# Editing a nanobody against a bacterial MmcQ/YjbR family DNA-binding protein

Target sequence: MAIKRRNYDRGAKTIQPSDHLHTVRNLALSLPAVEEGTSYGTPAFRIKGKLLARLLEDGVTLVLRMDYETRDFLMQFDPDVYYITDHYRNAPYVLVRLSAVDPKELLEHLERAWRSCAPKKLLDGYSPSWSFESES

Starting nanobody sequence: QVQLVESGGGVVQPGRSLRLSCAASGFTESYLGEGWYRQAPGKQRELVASIRNVGGTTNYADSVKGRFTISRDNSKNTMYLQMNSLKPEDTAVYYCAKLVLLPYGVYLYWGQGTQVTVSS

Predicted complex (target, then binder):
Amino acid sequence: MAIKRRNYDRGAKTIQPSDHLHTVRNLALSLPAVEEGTSYGTPAFRIKGKLLARLLEDGVTLVLRMDYETRDFLMQFDPDVYYITDHYRNAPYVLVRLSAVDPKELLEHLERAWRSCAPKKLLDGYSPSWSFESES
Amino acid sequence: QVQLVESGGGVVQPGRSLRLSCAASGFTESYLGEGWYRQAPGKQRELVASIRNVGGTTNYADSVKGRFTISRDNSKNTMYLQMNSLKPEDTAVYYCAKLVLLPYGVYLYWGQGTQVTVSS
């Protein structure tokens, strides 16, 4: 028998602690020098003022920093997880459906976003834990 | 090291079927998913079908929906493309692919390709 759990109540409030926020927070804050803040009442994660990710108001969609070519490829290959709206057409972000993304996959994207924004001295000291390693 | 090997291509008449196979080896990393692409002469390579690693959700190009079916047998590390009701416009080199996330980029690993020709 499954144990009864309540993650959030859609009918009462739009933003409550949820498994998605807990997952994103843990993954994002595991990266060096990442800080949590808010943007219009939702959690946002930054390094040196640059936005890496933020939750949308629905609590189930993550706005994630990503270069145009990578996001366009992911949207074509895996549209159940990755998409954009017109608002993001000319901004380097992708929308991620948190119910469909694997947490290991999400960490890899967060690490990539972090690498694109982090100062060089942090990059030099960081060994990725979930990435494919290769010789140069 | 990773390797993808396609098989099952050939020459068939319109309306017939083919089943393509893609055997993968050397893949020990996390992959987002797998797919089939095709490239006709003078055209860009295009996505035909994909299947996600987690959850197994499939996606198809509009031109093949209802005719093609992607599937995967994880016990054999093999992906398949069942192509039914083949048309001359399906003529192309078909490539299997795996999508890999790396710290510095996204890579799509390709096989060598297998020719499918649909003609009378």
């Amino acid at each position: 028998m499954a144990i009864k759990r309540r993650n959030y109540d859609r009918g009462a409030k739009t933003i409550q602690p949820s498994d998605h926020l807990h997952t994103v927070r843990n993954l994002a804050l595991s990266l060096p020098a990442v800080e949590e803040g808010t943007s219009y009442g939702t959690p946002a994660f930054r390094i040196k003022g640059k936005l890496l990710a933020r939750l949308l108001e629905d609590g189930v969609t993550l706005v994630l920093r990503m270069d145009y070519e990578t996001r366009d490829f992911l949207m074509q290959f895996d549209p159940d997880v990755y998409y954009i709206t017109d608002h993001y057409r000319n901004a380097p972000y992708v929308l991620v459906r948190l119910s469909a993304v694997d947490p290991k996959e999400l960490l890899e994207h967060l690490e990539r976003a972090w690498r694109s924004c982090a100062p060089k001295k942090l990059l030099d000291g960081y060994s990725p834990s979930w990435s494919f390693e290769s010789e140069s | 090291q990773v390797q993808l090997v396609e098989s099952g291509g050939g020459v068939v008449q319109p309306g017939r079927s083919l089943r393509l196979s893609c055997a993968a080896s050397g893949f020990t990393e996390s992959y987002l998913g797998e797919g089939w692409y095709r490239q006709a002469p003078g055209k860009q390579r295009e996505l035909v079908a994909s299947i996600r690693n987690v959850g197994g959700t499939t996606n198809y190009a509009d031109s093949v929906k209802g005719r093609f079916t992607i599937s995967r047998d994880n016990s054999k590390n093999t992906m398949y493309l069942q192509m039914n009701s083949l048309k001359p416009e399906d003529t192309a080199v078909y490539y299997c692919a795996k999508l890999v996330l790396l710290p510095y980029g996204v890579y799509l690993y390709w096989g060598q390709g297998t020719q499918v020709t649909v003609s009378s």

The site centres on the target's helical residues F73 and F77, which the binder covers with framework, CDR2 and CDR3 side chains. Charged target residues, including D78, E105, R112 and R115, border this aromatic patch. Numbering is sequential along each chain and follows no antibody scheme. All structures and binding effects here are computed, not measured.

## 1. L102V

L102V, in CDR3, is predicted to be harmless. The original leucine forms a backbone hydrogen bond to target R112, whereas valine rests against target F132 in a shifted pose. One contact may offset the other, and the starting design remains the current lead.

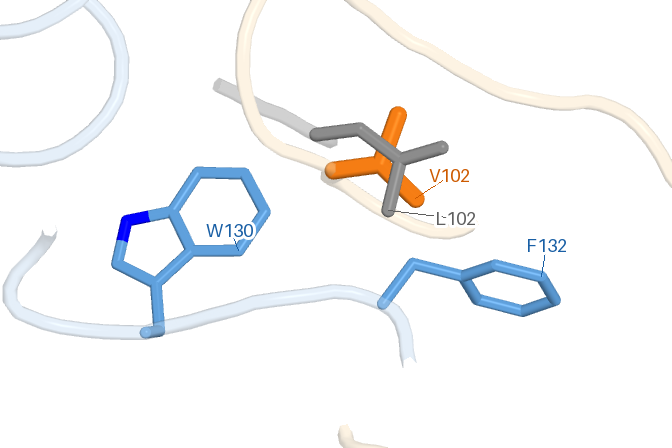
L102V with target W130 and F132; the old side chain is gray, the new one orange and target residues blue. Throughout, dashed lines are the polar contacts of just the one model drawn; the discussion ignores those that don't recur across predictions.

## 2. N59V

N59V, in CDR2, leaves predicted binding about the same and is not kept. Both side chains lie against target P79, suggesting that this contact does not need a polar amide.

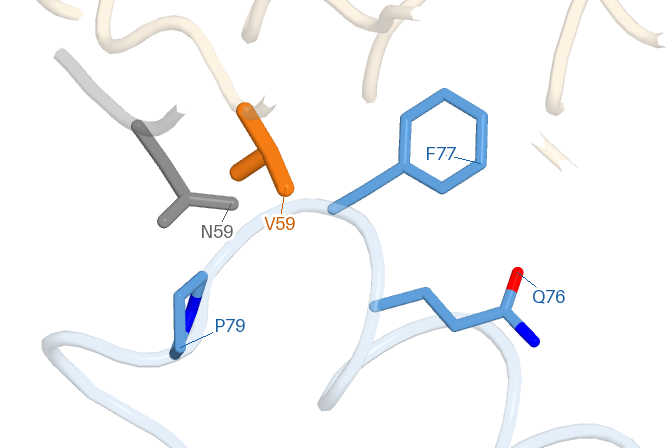
N59V with target Q76, F77 and P79.

## 3. G35D/L108F

G35D/L108F is predicted to diminish binding and is dropped. In the current lead, G35 in CDR1 grazes target F77, and L108 in CDR3 meets target F73. The variant cannot be placed reliably. Either charge or extra bulk beside these rings could be responsible.

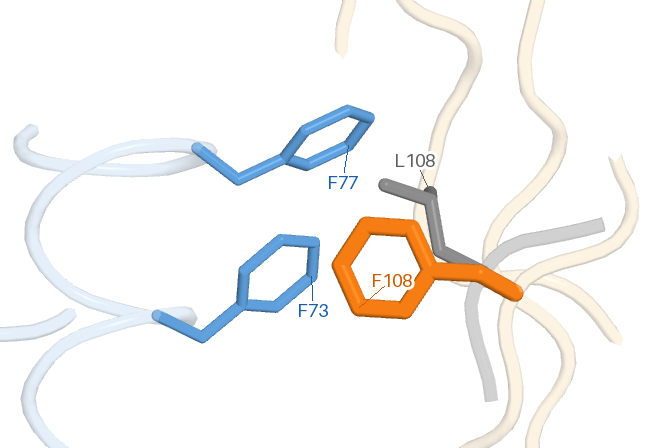
L108F with target F73 and F77, the variant overlaid on the earlier pose.

## 4. G35A

G35A is level with the current lead by the score and is not adopted. Alanine, like glycine, only brushes target F77, while binder L47 loses its contact with that ring. A methyl group seems tolerable here.

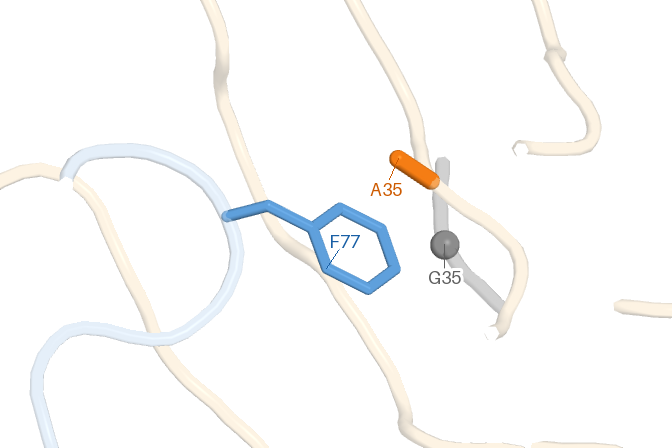
G35A with target F77.

## 5. E29L/G35A

The CDR1 pair E29L/G35A is expected to bind about as well as the current lead, which stays. Binder E29 lies against target F132, but leucine scarcely reaches it. A35 again skims target F77, and binder L47 again loses that contact. The packing at position 29 appears dispensable.

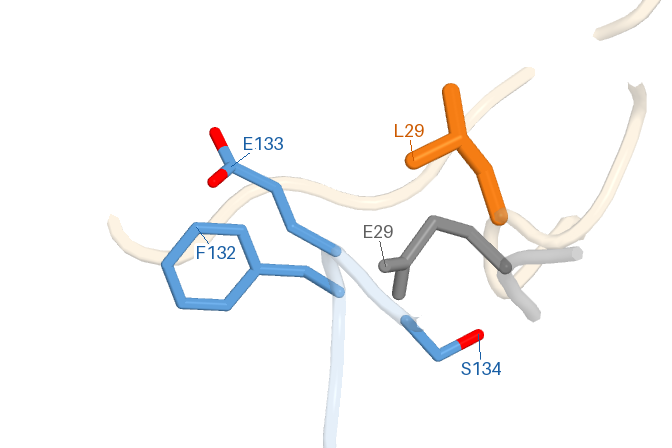
E29L with target F132, E133 and S134, the old binder overlaid on the new pose.

## 6. P103E/V106R

P103E/V106R, in CDR3, is expected to be a weaker binder and is discarded. Beforehand, P103 contacts target R115, and V106 contacts target T70 and F73. Afterwards, no dependable pose emerges. Losing proline may loosen the loop, or arginine may fit poorly against a largely nonpolar surface; the variant does not separate these possibilities.

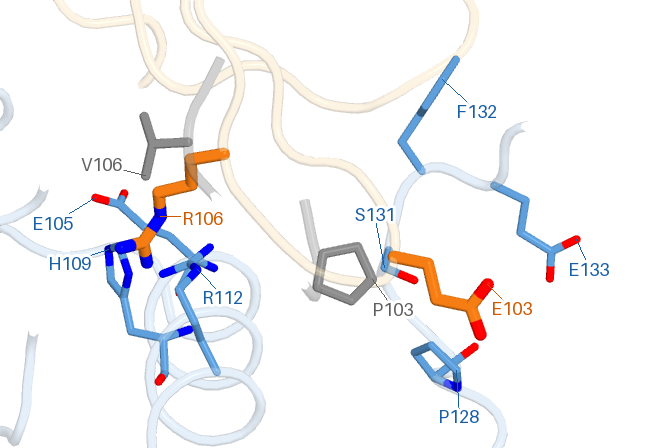
P103E/V106R overlaid on the earlier pose, with target residues including E105, H109, R112 and F132.

## 7. L99D

L99D, in CDR3, is predicted to be harmful, so leucine stays. It sits against both F73 and F77 of the target, while the aspartate variant has no trustworthy pose. A short carboxylate probably gives up hydrophobic packing and is costly to remove from water.

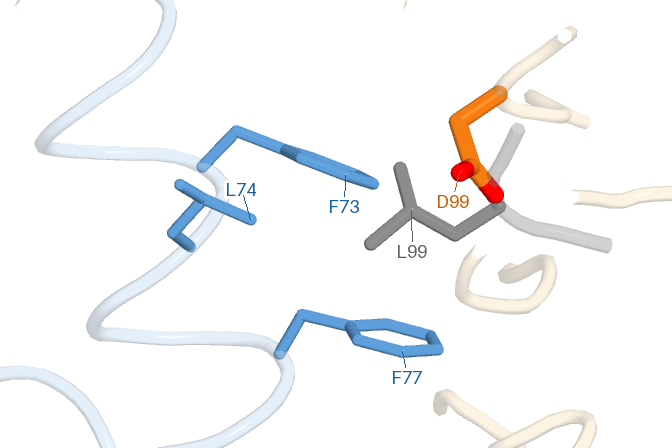
L99D with target F73, L74 and F77.

## 8. L108A

Predicted binding is essentially unchanged by L108A, which is not retained. Alanine still reaches target F73, so leucine's full length appears unnecessary.

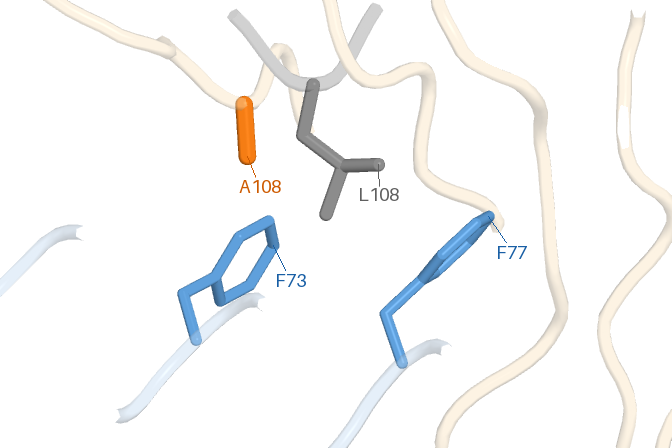
L108A with target F73 and F77.

## 9. V54Y/Y104E

By the score, V54Y/Y104E ties with the current lead and does not replace it. In CDR2, V54 contacts target D102; tyrosine also reaches K104, E105 and E108, hydrogen bonding to the last. In CDR3, Y104 lies against target R115 and hydrogen bonds to it, whereas glutamate finds no stable partner. Binder L101 gains contact with target W130. These gains and losses may cancel.

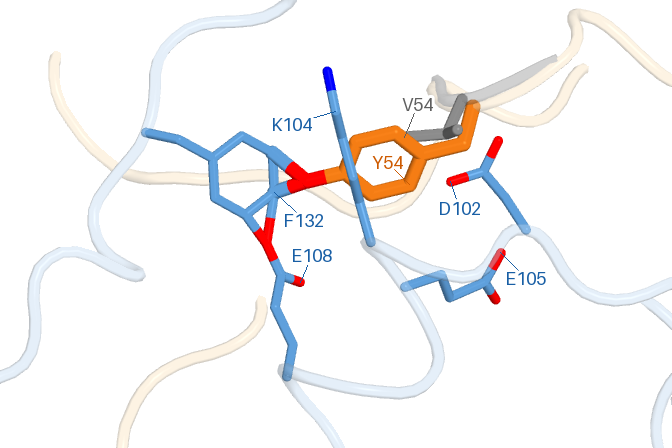
V54Y with target D102, K104, E105, E108 and F132, the old binder overlaid on the new pose.

## 10. L108F

Alone, L108F is predicted to be harmless but is not carried forward. Phenylalanine keeps leucine's contact with target F73. This points to G35D as the likely liability in variant 3, perhaps because it puts a charge beside target F77.

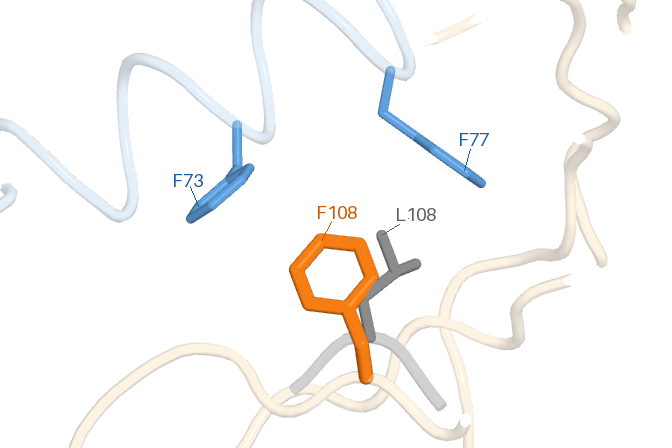
L108F with target F73 and F77.

## 11. G33A/E34M

G33A/E34M, in CDR1, is predicted to boost binding greatly and becomes the current lead. A33 packs against target F77, which glycine only grazed, while position 34 stays in marginal contact with that ring. Binder L32 gains contact with target L74, and binder G105 gains a backbone hydrogen bond to target R112. Alanine may fill a gap and stiffen the loop, and methionine removes a charge near the aromatic patch. Neither edit is tested alone, so the credit belongs to the pair.

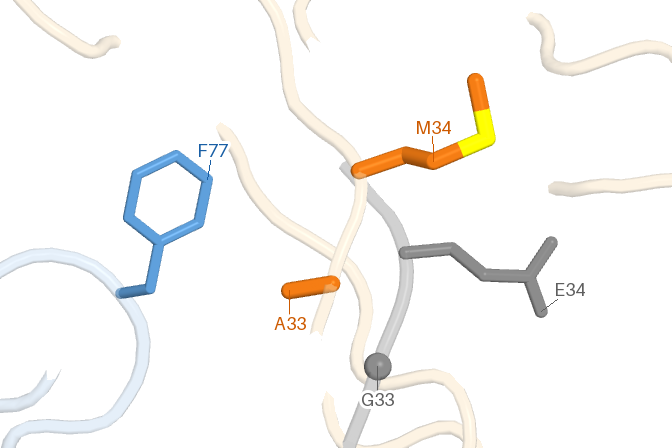
G33A/E34M with target F77.

## 12. Y104Q

Y104Q is inferior by the score and is rejected. In the current lead, Y104 lightly touches target R112 and R115; glutamine brushes only R112. Binder V54 loses target D102, and binder G105 loses its bond to R112. Tyrosine may help position the loop, but these contacts do not settle the cause, and its replacement in variant 9, alongside V54Y, carries no net penalty.

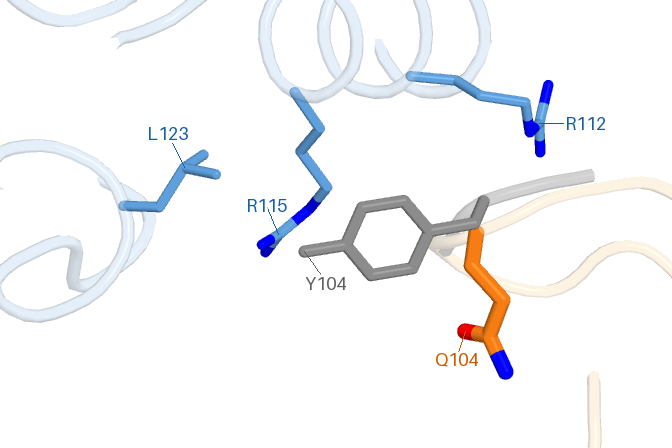
Y104Q with target R112, R115 and L123.

## 13. V106A

V106A is predicted to be helpful and joins the current lead. Valine lies against target T70 and F73, while alanine keeps the T70 contact and adds a backbone hydrogen bond to it. The smaller side chain may let the backbone approach more closely. The V54 and G105 contacts lost in variant 12 disappear here too, so their loss alone is unlikely to explain that result.

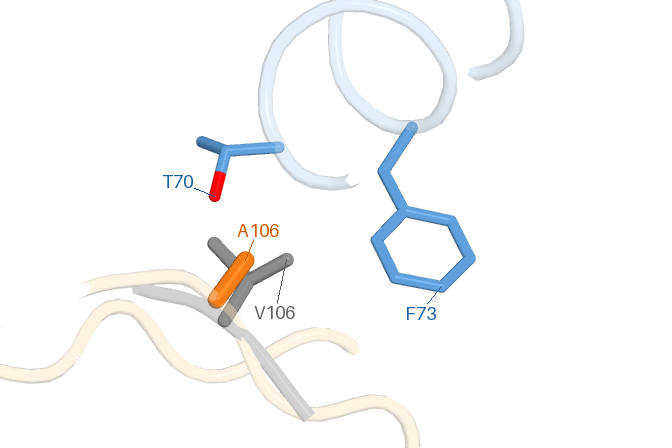
V106A with target T70 and F73.

## 14. L101E

L101E, in CDR3, is expected to give a much weaker binder and is abandoned. Leucine makes only glancing contact with target L74, E108, H109 and R112. Glutamate presses against E108 and R112 and forms a salt bridge with the arginine, and the pose shifts. Repulsion from E108 and the loss of a nonpolar side chain plausibly outweigh that bridge.

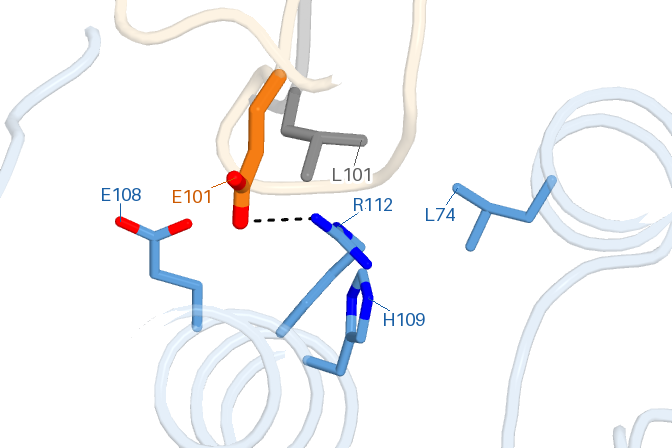
L101E with target L74, E108, H109 and R112.

## 15. L32Y

L32Y, in CDR1, is superior by the score and is kept. In the current lead, leucine rests on target E105. Tyrosine instead meets target L74 and hydrogen bonds to target D78. A ring tipped with a hydroxyl seems suited to this boundary between nonpolar and charged surface.

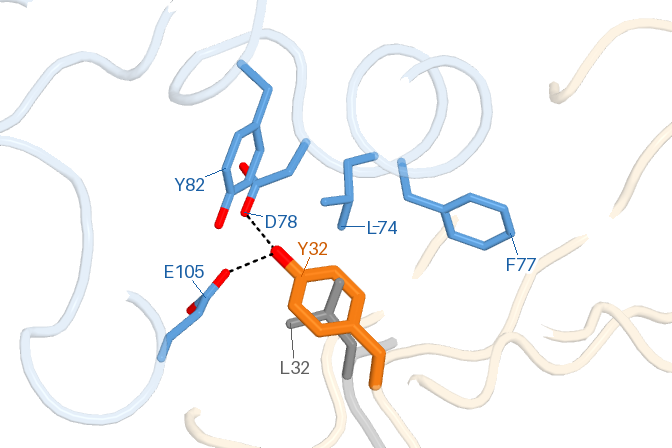
L32Y with target L74, F77, D78, Y82 and E105.

## The best design

The best design carries L32Y/G33A/E34M/V106A and is expected to be a far stronger binder than the start. Its interface is modelled with confidence. In this model, binder A106 also reaches target F73, and the bond from binder G105 to target R112 is present again.

Final nanobody sequence: QVQLVESGGGVVQPGRSLRLSCAASGFTESYYAMGWYRQAPGKQRELVASIRNVGGTTNYADSVKGRFTISRDNSKNTMYLQMNSLKPEDTAVYYCAKLVLLPYGAYLYWGQGTQVTVSS

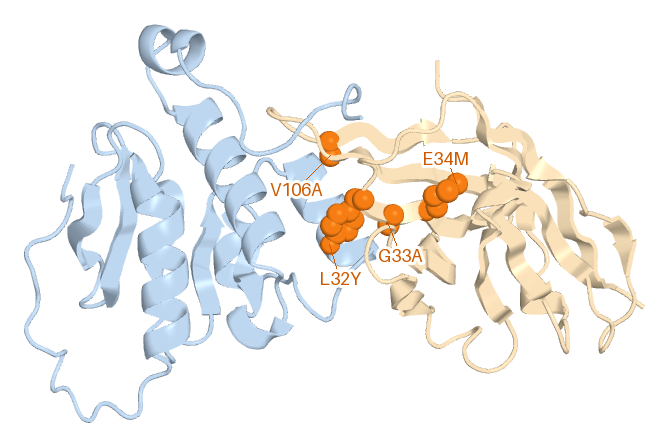
The final complex, with the target pale blue, the binder pale orange and side chains that differ from the start as orange spheres.

## What this target wants from a binder

The predictions favor hydrophobic cover over target F73, L74 and F77, supplied by binder Y32, A33, Y37, L47, L99, L101 and L108. Polar contacts surround it: binder R52 forms salt bridges with target D78 and E105, Y32 bonds to D78, and the CDR3 backbone bonds to target T70 and R112.

On the binder, they prefer tyrosine at 32, alanine at 33 together with methionine at 34, a small alanine at 106, and tyrosine over glutamine at 104. Position 108 accepts small or large nonpolar side chains, while 59 and 102 tolerate valine.

They disfavor acidic residues at 99, 101 and probably 35, as well as the P103E/V106R pair. Charge added close to the hydrophobic patch is predicted to be costly, even where it can form a salt bridge.